The target is a thioesterase from Alphaproteobacteria, with this sequence: MDIDPRLFTLDVMVKPEWIDEYGHLNMAYYVLICDHATAAFWDAMNAPLVQDQRDGGEYAVVETHVNYLDEVREGDPVLVTTQLLSADTKRYRLFHRMYHAEKGYLAATNEVMSLGFNLNTRGMMEFVPAAYERMQETVAAHAGIERHNNIGRAIGQPRKG

We start from this 63-residue minibinder: KRYRFILTVVDKSAEAYKKKFEKIQAEAEEAIKRDDEEELKKFYRYLRQFARVFGLELELEEI

The predicted pose of the binder on its target:
């Protein structure tokens, strides 16, 4: 497992309550684990600002696509890496890679489109300037990182190559 | 318990890292003024990840 140091990372231990009757991580909890990484990325773009300092700004996931590649079990250490694919003043698109942290295999990929959302007006909101600047810098830094073949794939689309 | 941030350059190939060094150091210094240890450690984790984007490493040291 060779992880580019510019990628964002989140370590997660698979919890007992996430396991199905066959002893493997339930499909919905792959999404939950990746969503923790989405939230961590959001916080990194906005630190040190707290919610009140962001004028009620938060993010809302509006689209997510998951490819399930392998199984993980209760108590497995998971590493999620996060690559910022694109951002504008209102939207950002992430690509998560979920690995078994000890065995090193890729268990899932997750592409996520999120938008800025204002909790007070309950409408779309532009990112605060400092957060948007970090996103622009992160996109530029991440542009040289390999783009996985699952980026941009539709459900049922044949794999290229 | 008292903490300090240590910021180091680990990839000198980026010309702009000096400007980011100053900004990240200033943000870390502001965070330390908050006496909530759990909030400080949460902020450290987030800022460290952003610093790595520019070839910088941020460490939180207990003193």
């Amino acid at each position: 497992m060779d992880i580019d140091p510019r990628l964002f990372t989140l370590d997660v231990m698979v919890k007992p309550e996430w396991i199905d009757e066959y002893g493997h991580l339930n499909m919905a909890y792959y999404v939950l684990i990746c969503d923790h990484a989405t939230a961590a990325f959001w916080d990194a773009m906005n630190a040190p600002l707290v919610q009140d300092q962001r004028d009620g700004g938060e993010y809302a996931v509006v689209e997510t696509h998951v490819n399930y590649l392998d199984e993980v079990r209760e108590g497995d250490p998971v590493l999620v890496t996060t690559q910022l694919l694109s951002a504008d003043t209102k939207r950002y698109r992430l690509f998560h890679r979920m690995y078994h942290a000890e065995k090193g295999y890729l268990a899932a990929t997750n592409e996520v489109m999120s938008l800025g959302f204002n909790l007070n007006t309950r409408g779309m909101m532009e990112f605060v300037p400092a957060a948007y600047e970090r996103m622009q810098e992160t996109v530029a830094a991440h542009a040289g990182i390999e783009r996985h073949n699952n980026i941009g794939r539709a459900i049922g689309q044949p794999r290229k190559g | 318990k008292r903490y300090r941030f240590i910021l180091t350059v680990v990839d000198k190939s980026a010309e702009a890292y000096k400007k980011k060094f100053e900004k990240i150091q200033a943000e870390a210094e502001e965070a330390i003024k908050r006496d909530d240890e759990e909030e400080l450690k949460k902020f450290y984790r987030y800022l460290r990840q952003f610093a790595r984007v520019f070839g910088l490493e941020l460490e939180l040291e207990e003193i």

Every structure and binding outcome here is a computer prediction, not a measurement.

Our first mutant swaps E to M at position 39, in the binder's second helix, where the glutamate just grazes the target's V50. Due to this swap, the predicted interaction is undermined. No reliable pose emerges, and so faint a contact doesn't explain the loss. The starting design remains the parent, meaning the best design so far.

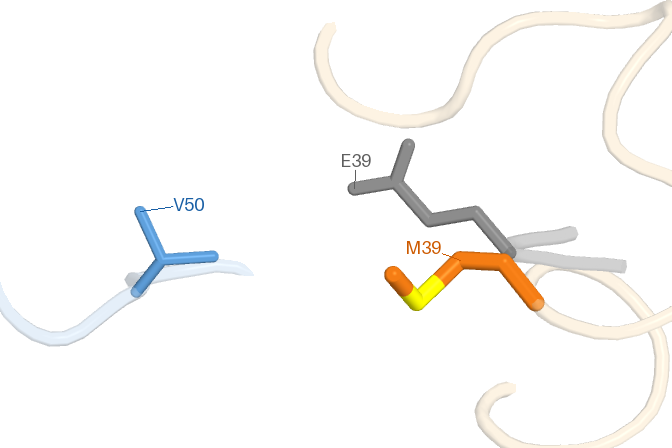
E to M at position 39 beside the target's V50, with the old side chain gray, the new one orange and target residues blue. Dashes in these pictures mark polar contacts in a single prediction; the text counts only contacts that most of the models share.

Next is V to T at position 53, where the valine rests against the target's F8. Computationally, this mutant binds unfavorably compared with the parent. Its placement is uncertain, but a hydroxyl may suit that aromatic neighbor less than a methyl does, at least in this background.

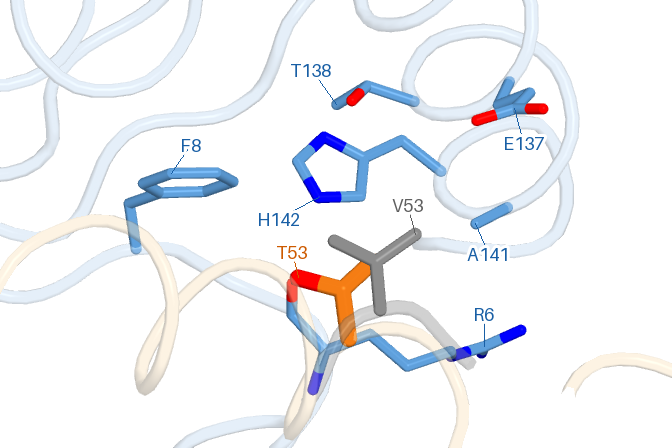
V to T at position 53, near the target's R6 and F8.

Now take K to L at position 20, L to A at 47 and F to K at 50. The lysine forms salt bridges with the target's E133 and E137, the leucine brushes its R134, and the phenylalanine lies against its M45 and R134. Judged against the parent, the trio confers greatly diminished predicted binding. There is no dependable pose. One suspect is the positive charge replacing a ring beside the target's R134.

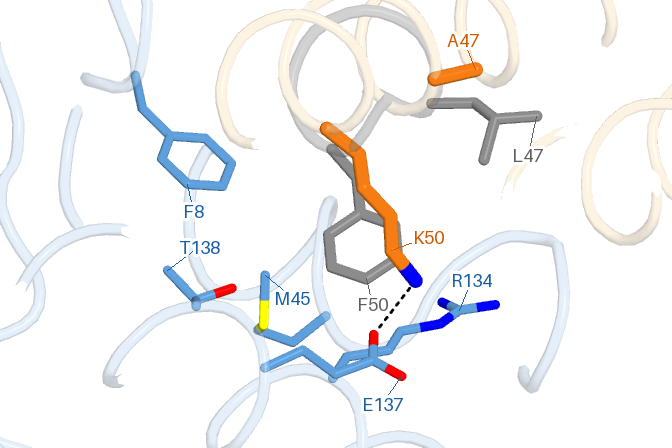
F to K at position 50 and L to A at 47, near the target's M45 and R134.

In the first helix, we swap E to K at position 27, whose glutamate pairs with the target's R134. Due to this reversal, the modelled interaction is undermined. The mutant cannot be placed with confidence, but an attraction has probably become a repulsion.

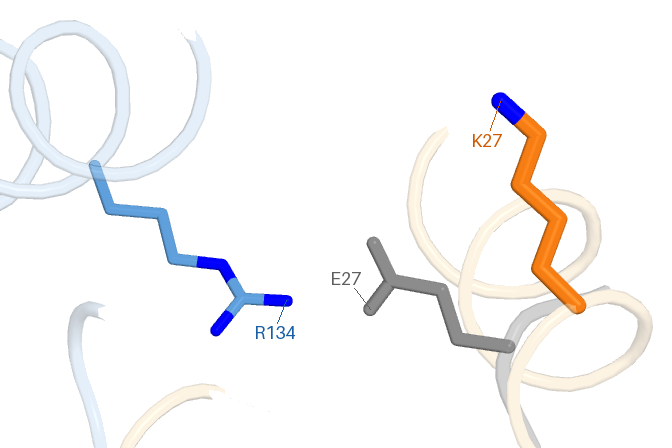
E to K at position 27, laid onto the parent's pose beside the target's R134.

The next mutant combines K to M at position 20, F to Y at 50 and V to T at 53. On the target, the lysine pairs with E133 and E137, the phenylalanine touches M45 and R134, and the valine meets F8. Computationally, it binds favorably compared with the parent, and takes its place. The methionine lies along the target's E137, the tyrosine hydrogen-bonds to E137 while staying against R134, and the threonine bonds to the backbone of R6. The binder's K23 also gains a salt bridge to that same glutamate. Since the threonine hurt alone, its effect may depend on its companions, or they may outweigh it.

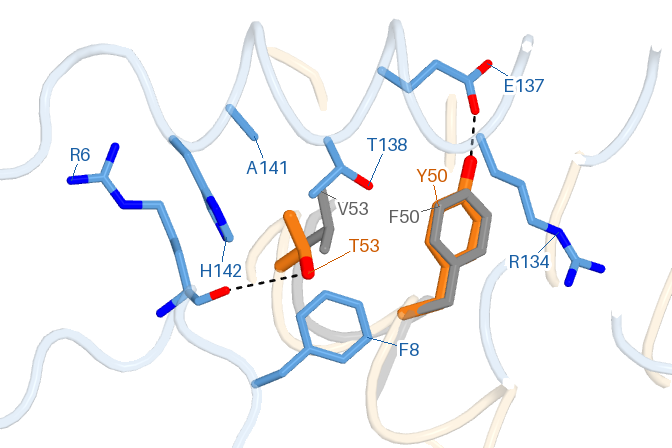
F to Y at position 50 and V to T at 53, among the target's R6, F8, R134 and E137.

Then comes L to T at position 47, where the leucine now has no lasting target contact. Judged against the parent, this swap confers improved predicted binding, and is carried forward. The threonine nestles against the target's R134 and hydrogen-bonds to it, so a small polar group seems to suit that arginine better than a hydrocarbon.

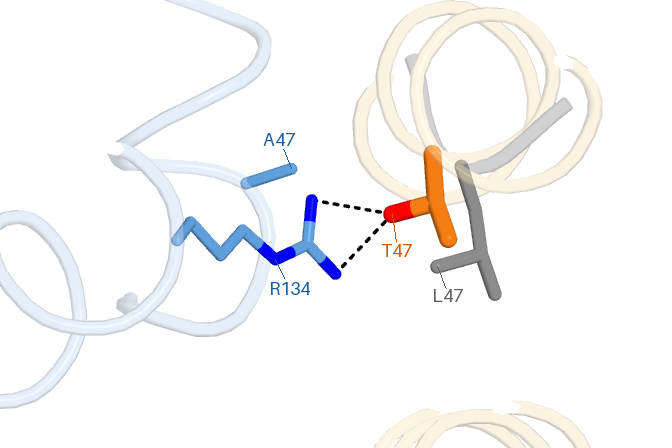
L to T at position 47, near the target's A47 and R134.

Consider I to L at position 24, E to A at 39 and K to R at 41. The glutamate skims the target's V50, and the others make no steady contact. Due to these swaps, the predicted interaction is severely undermined. No clear pose results, and the old contacts don't tell us why.

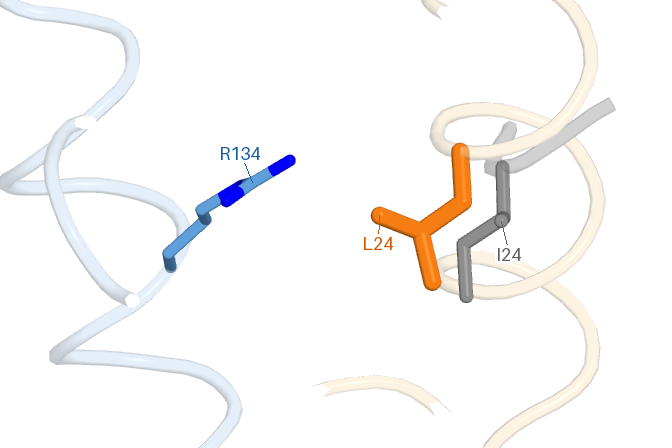
I to L at position 24, with the target's R134.

Next we have R to W at position 34, T to W at 47 and Q to F at 49. On the target, the arginine bonds to P48's backbone and touches V50, the threonine holds R134, and the glutamine lies on F8 and bonds to T9's backbone. Computationally, this mutant binds very unfavorably compared with the parent. Its pose is unresolved; bulky rings plausibly cost hydrogen bonds and crowd the interface.

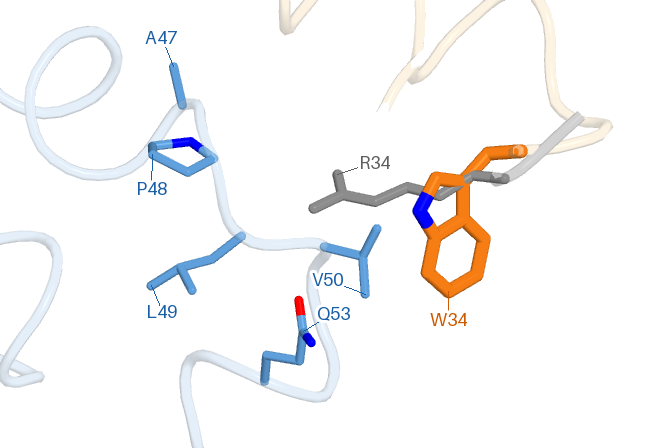
R to W at position 34, laid onto the parent's pose near the target's P48, V50 and Q53.

Now we swap E to N at position 27, where the glutamate bridges to the target's R134 and touches its P48. Judged against the parent, this confers sharply diminished predicted binding. The asparagine bonds to the backbone of the target's A47, and the binder shifts, its K23 losing the target's E133. As the lysine mutant also suggested, the negative charge here probably anchors the binder.

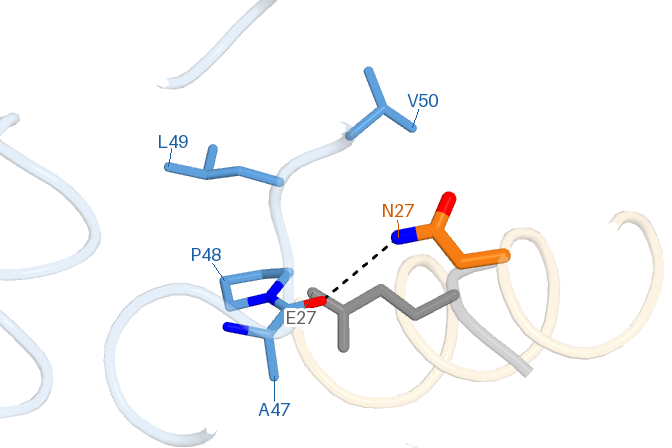
E to N at position 27 near the target's A47 and P48, with the parent laid onto the new pose.

In the loop between the binder's helices, we swap D to F at position 35, whose aspartate has no stable partner on the target. Due to this swap, the predicted interaction is strongly reinforced, giving us a new parent. The ring settles against the target's P48, L49 and V50, while the binder's R34 lets go of that loop. Covering this nonpolar patch likely outweighs the lost hydrogen bond.

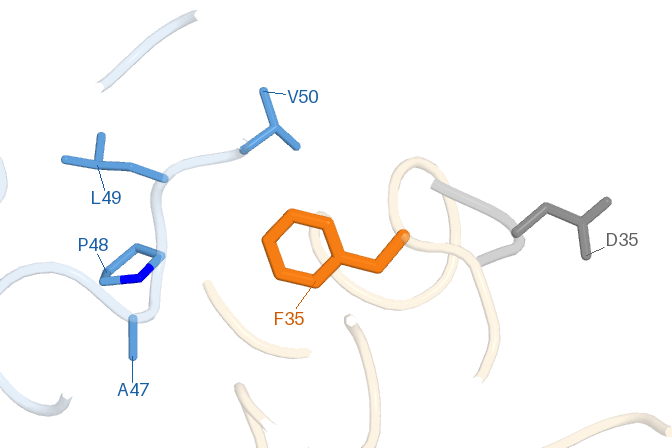
D to F at position 35 near the target's P48, L49 and V50, with the previous binder laid onto the new pose.

Take R to S at position 34, F to Y at 43 and R to E at 52. In that order, the old residues bond to the target's Q53, press on its A47 and P48, and graze its P5 and R6. Computationally, this mutant binds far less favorably than the parent. It finds no convincing pose. The added hydroxyl may be unwelcome at a nonpolar contact, though any of the swaps could be responsible.

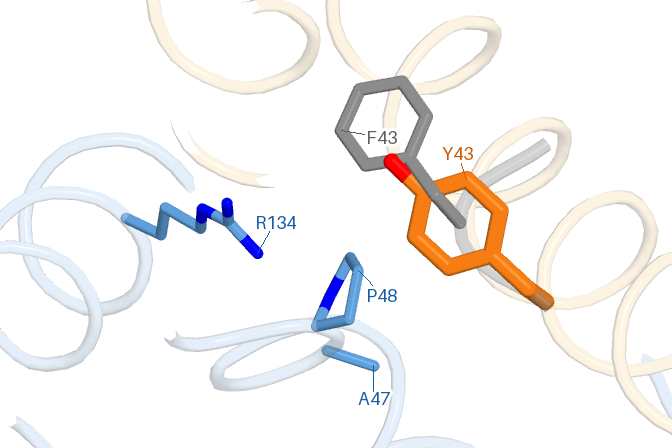
F to Y at position 43, near the target's A47, P48 and R134.

Here we combine K to E at position 42, Y to F at 50 and T to V at 53. The lysine has no steady contact, the tyrosine touches the target's F8 and R134, and the threonine bonds to its R6 backbone. Judged against the parent, these confer essentially no change in predicted binding, so the parent stays. The glutamate remains unengaged, the phenylalanine keeps the target's R134, and the valine leans on its R6 and F8. Apparently neither hydroxyl is essential.

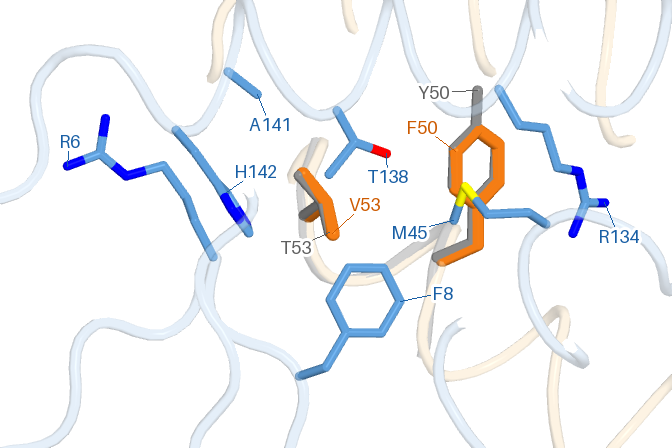
Y to F at position 50 and T to V at 53, near the target's R6, F8 and R134.

We turn to Y to E at position 46. This tyrosine lies across the target's A40, D43 and A44, hydrogen-bonding to D43. Due to the swap, the computed interaction is undermined. The glutamate still reaches that helix, but its charge sits close to the target's D43, and the two probably repel.

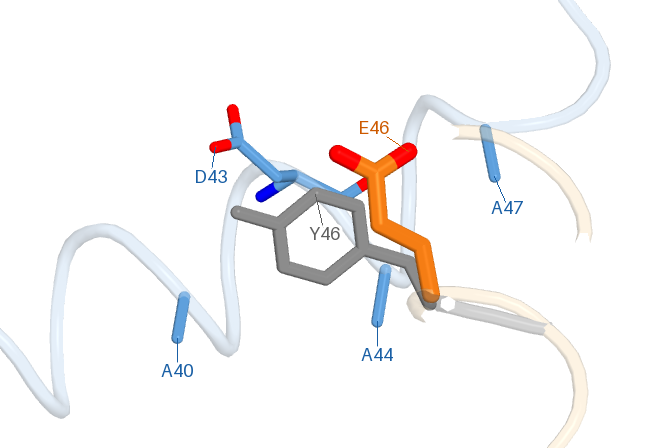
Y to E at position 46, facing the target's A40, D43 and A44.

Next come R to Q at position 34, F to L at 43 and Y to F at 46. On the target, the arginine bonds to Q53, the phenylalanine covers A47 and P48, and the tyrosine spans A40, D43 and A44. Computationally, this mutant binds much less favorably than the parent. The glutamine makes no lasting contact, the leucine reaches the target's A47, P48 and L49, and the new phenylalanine loses A40 and the bond to D43. The missing hydrogen bonds may share the blame.

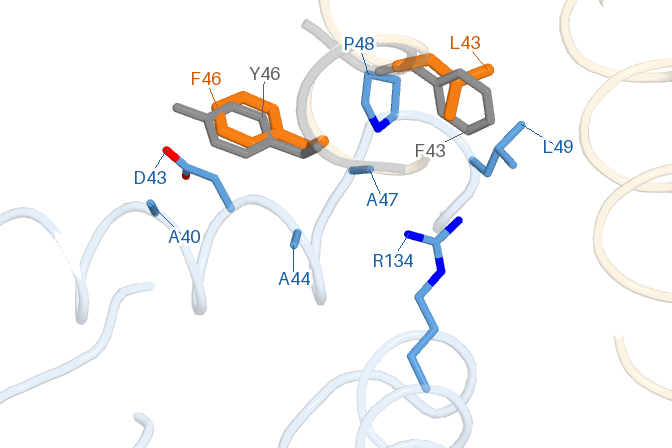
Y to F at position 46 and F to L at 43, near the target's D43, A44, A47 and P48.

Another mutant carries R to H at position 34, Y to Q at 46 and T to Y at 53, whose old residues hydrogen-bond to the target's Q53, D43 and R6 backbone. Judged against the parent, the set confers greatly diminished predicted binding. On the target, the histidine touches V50; the glutamine D43, A44 and A47; and the tyrosine R6, T138 and A141. This packing seemingly cannot replace those bonds.

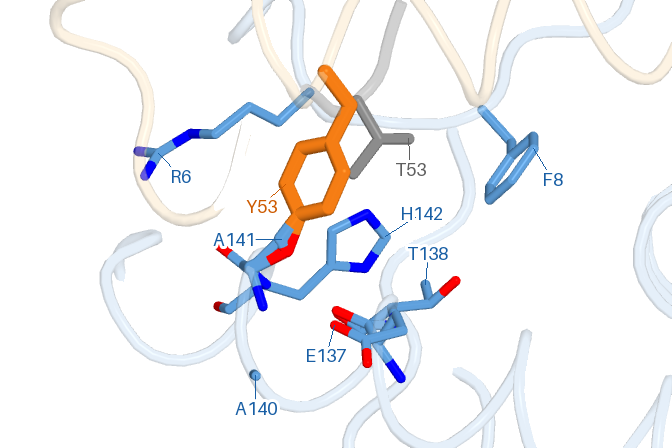
T to Y at position 53, near the target's R6, T138 and A141.

Now for K to R at position 23, where the lysine pairs with the target's E133 and E137. With this swap, the predicted interaction is essentially undisturbed, and the parent stays. Arginine makes the same salt bridges, suggesting that charge matters more than shape here.

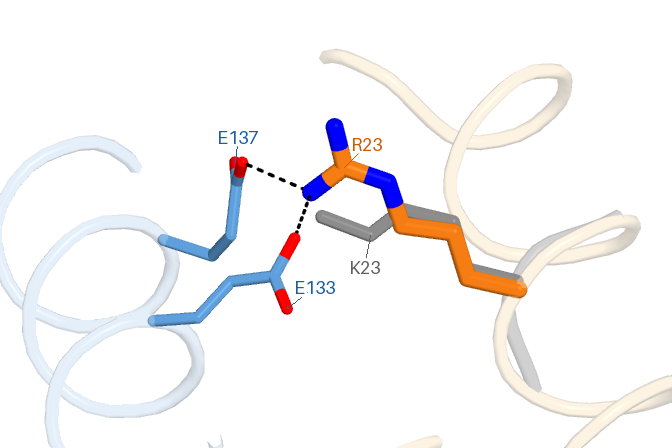
K to R at position 23, with the target's E133 and E137.

Then we have Y to Q at position 46, Y to F at 50 and T to V at 53. The old residues meet, respectively, the target's helix around D43, its F8 and R134, and its R6 backbone. Computationally, this mutant binds unfavorably compared with the parent. On the target, the glutamine touches D43 and A47 without a hydrogen bond, the phenylalanine M45 and R134, and the valine R6 and F8. The latter two swaps were tolerated earlier, so suspicion falls on position 46.

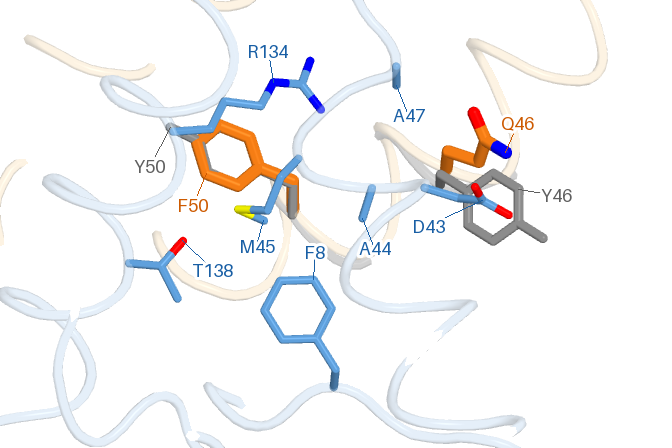
Y to Q at position 46 and Y to F at 50, near the target's D43, M45 and R134.

Consider E to K at position 27, T to Q at 53 and F to L at 54. On the target, the glutamate pairs with R134, the threonine bonds to R6, and the phenylalanine rests on E137 and A141. Judged against the parent, these confer much diminished predicted binding. No trustworthy pose appears. The charge reversal already hurt alone, so it likely contributes.

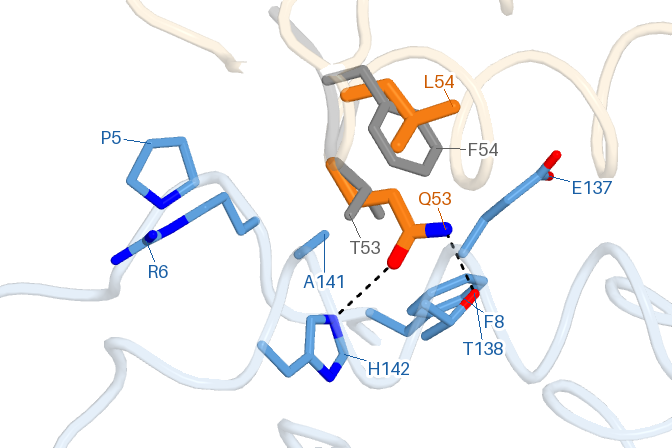
T to Q at position 53 and F to L at 54, near the target's R6, E137 and A141.

Now take F to I at position 35, Y to R at 46 and Q to I at 49. The old residues engage the target's P48 to V50 loop, its helix around D43, and its F8 and T9. Due to these swaps, the predicted interaction is severely undermined. The binder's placement becomes uncertain, perhaps because several footholds change at once.

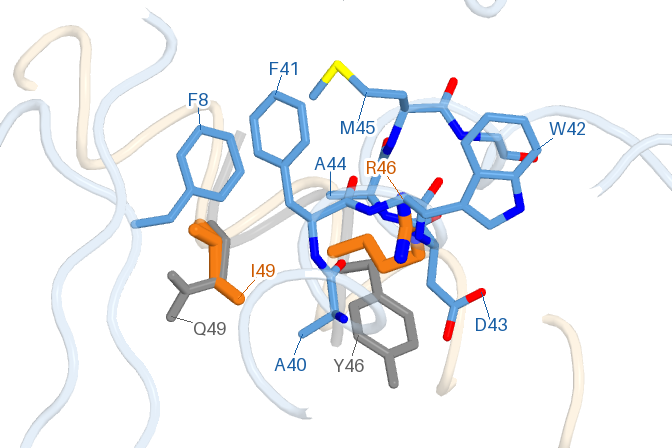
Y to R at position 46 and Q to I at 49, laid onto the parent's pose near the target's F8, A40 and D43.

The best design overall, predicted to bind far better than the start, carries M20, F35, T47, Y50 and T53: KRYRFILTVVDKSAEAYKKMFEKIQAEAEEAIKRFDEEELKKFYRYTRQYARTFGLELELEEI

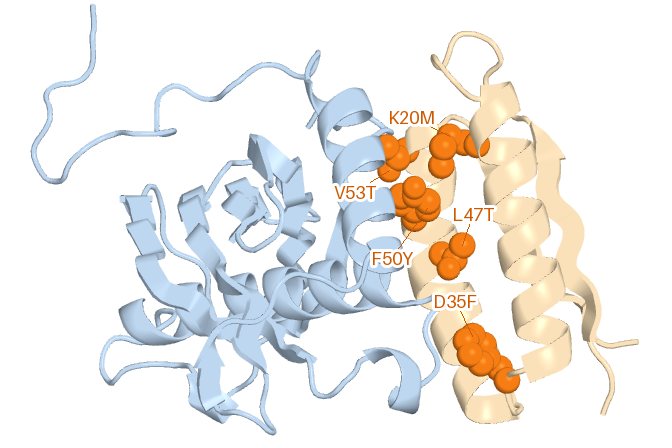
The final complex, with the target pale blue, the binder pale orange and side chains that differ from the start as orange spheres.

So what does this target want? The predictions favor nonpolar rings at binder positions 35 and 43, covering the target's A47 to V50, and tyrosine at 46, which both packs and bonds at the target's D43. Around the target's R134, they favor an acid at 27, a small hydrogen-bonding threonine at 47 and either F or Y at 50. Either K or R at 23 complements the target's E133 and E137, and T or V can serve at 53, depending on the background. The binder's M20, R34, Q49 and F54 also contact the target, though none was tested alone.

The predictions argue against putting like charges beside the target's R134 or D43, neutralizing binder position 27, and giving up several hydrogen bonds at once for packing alone.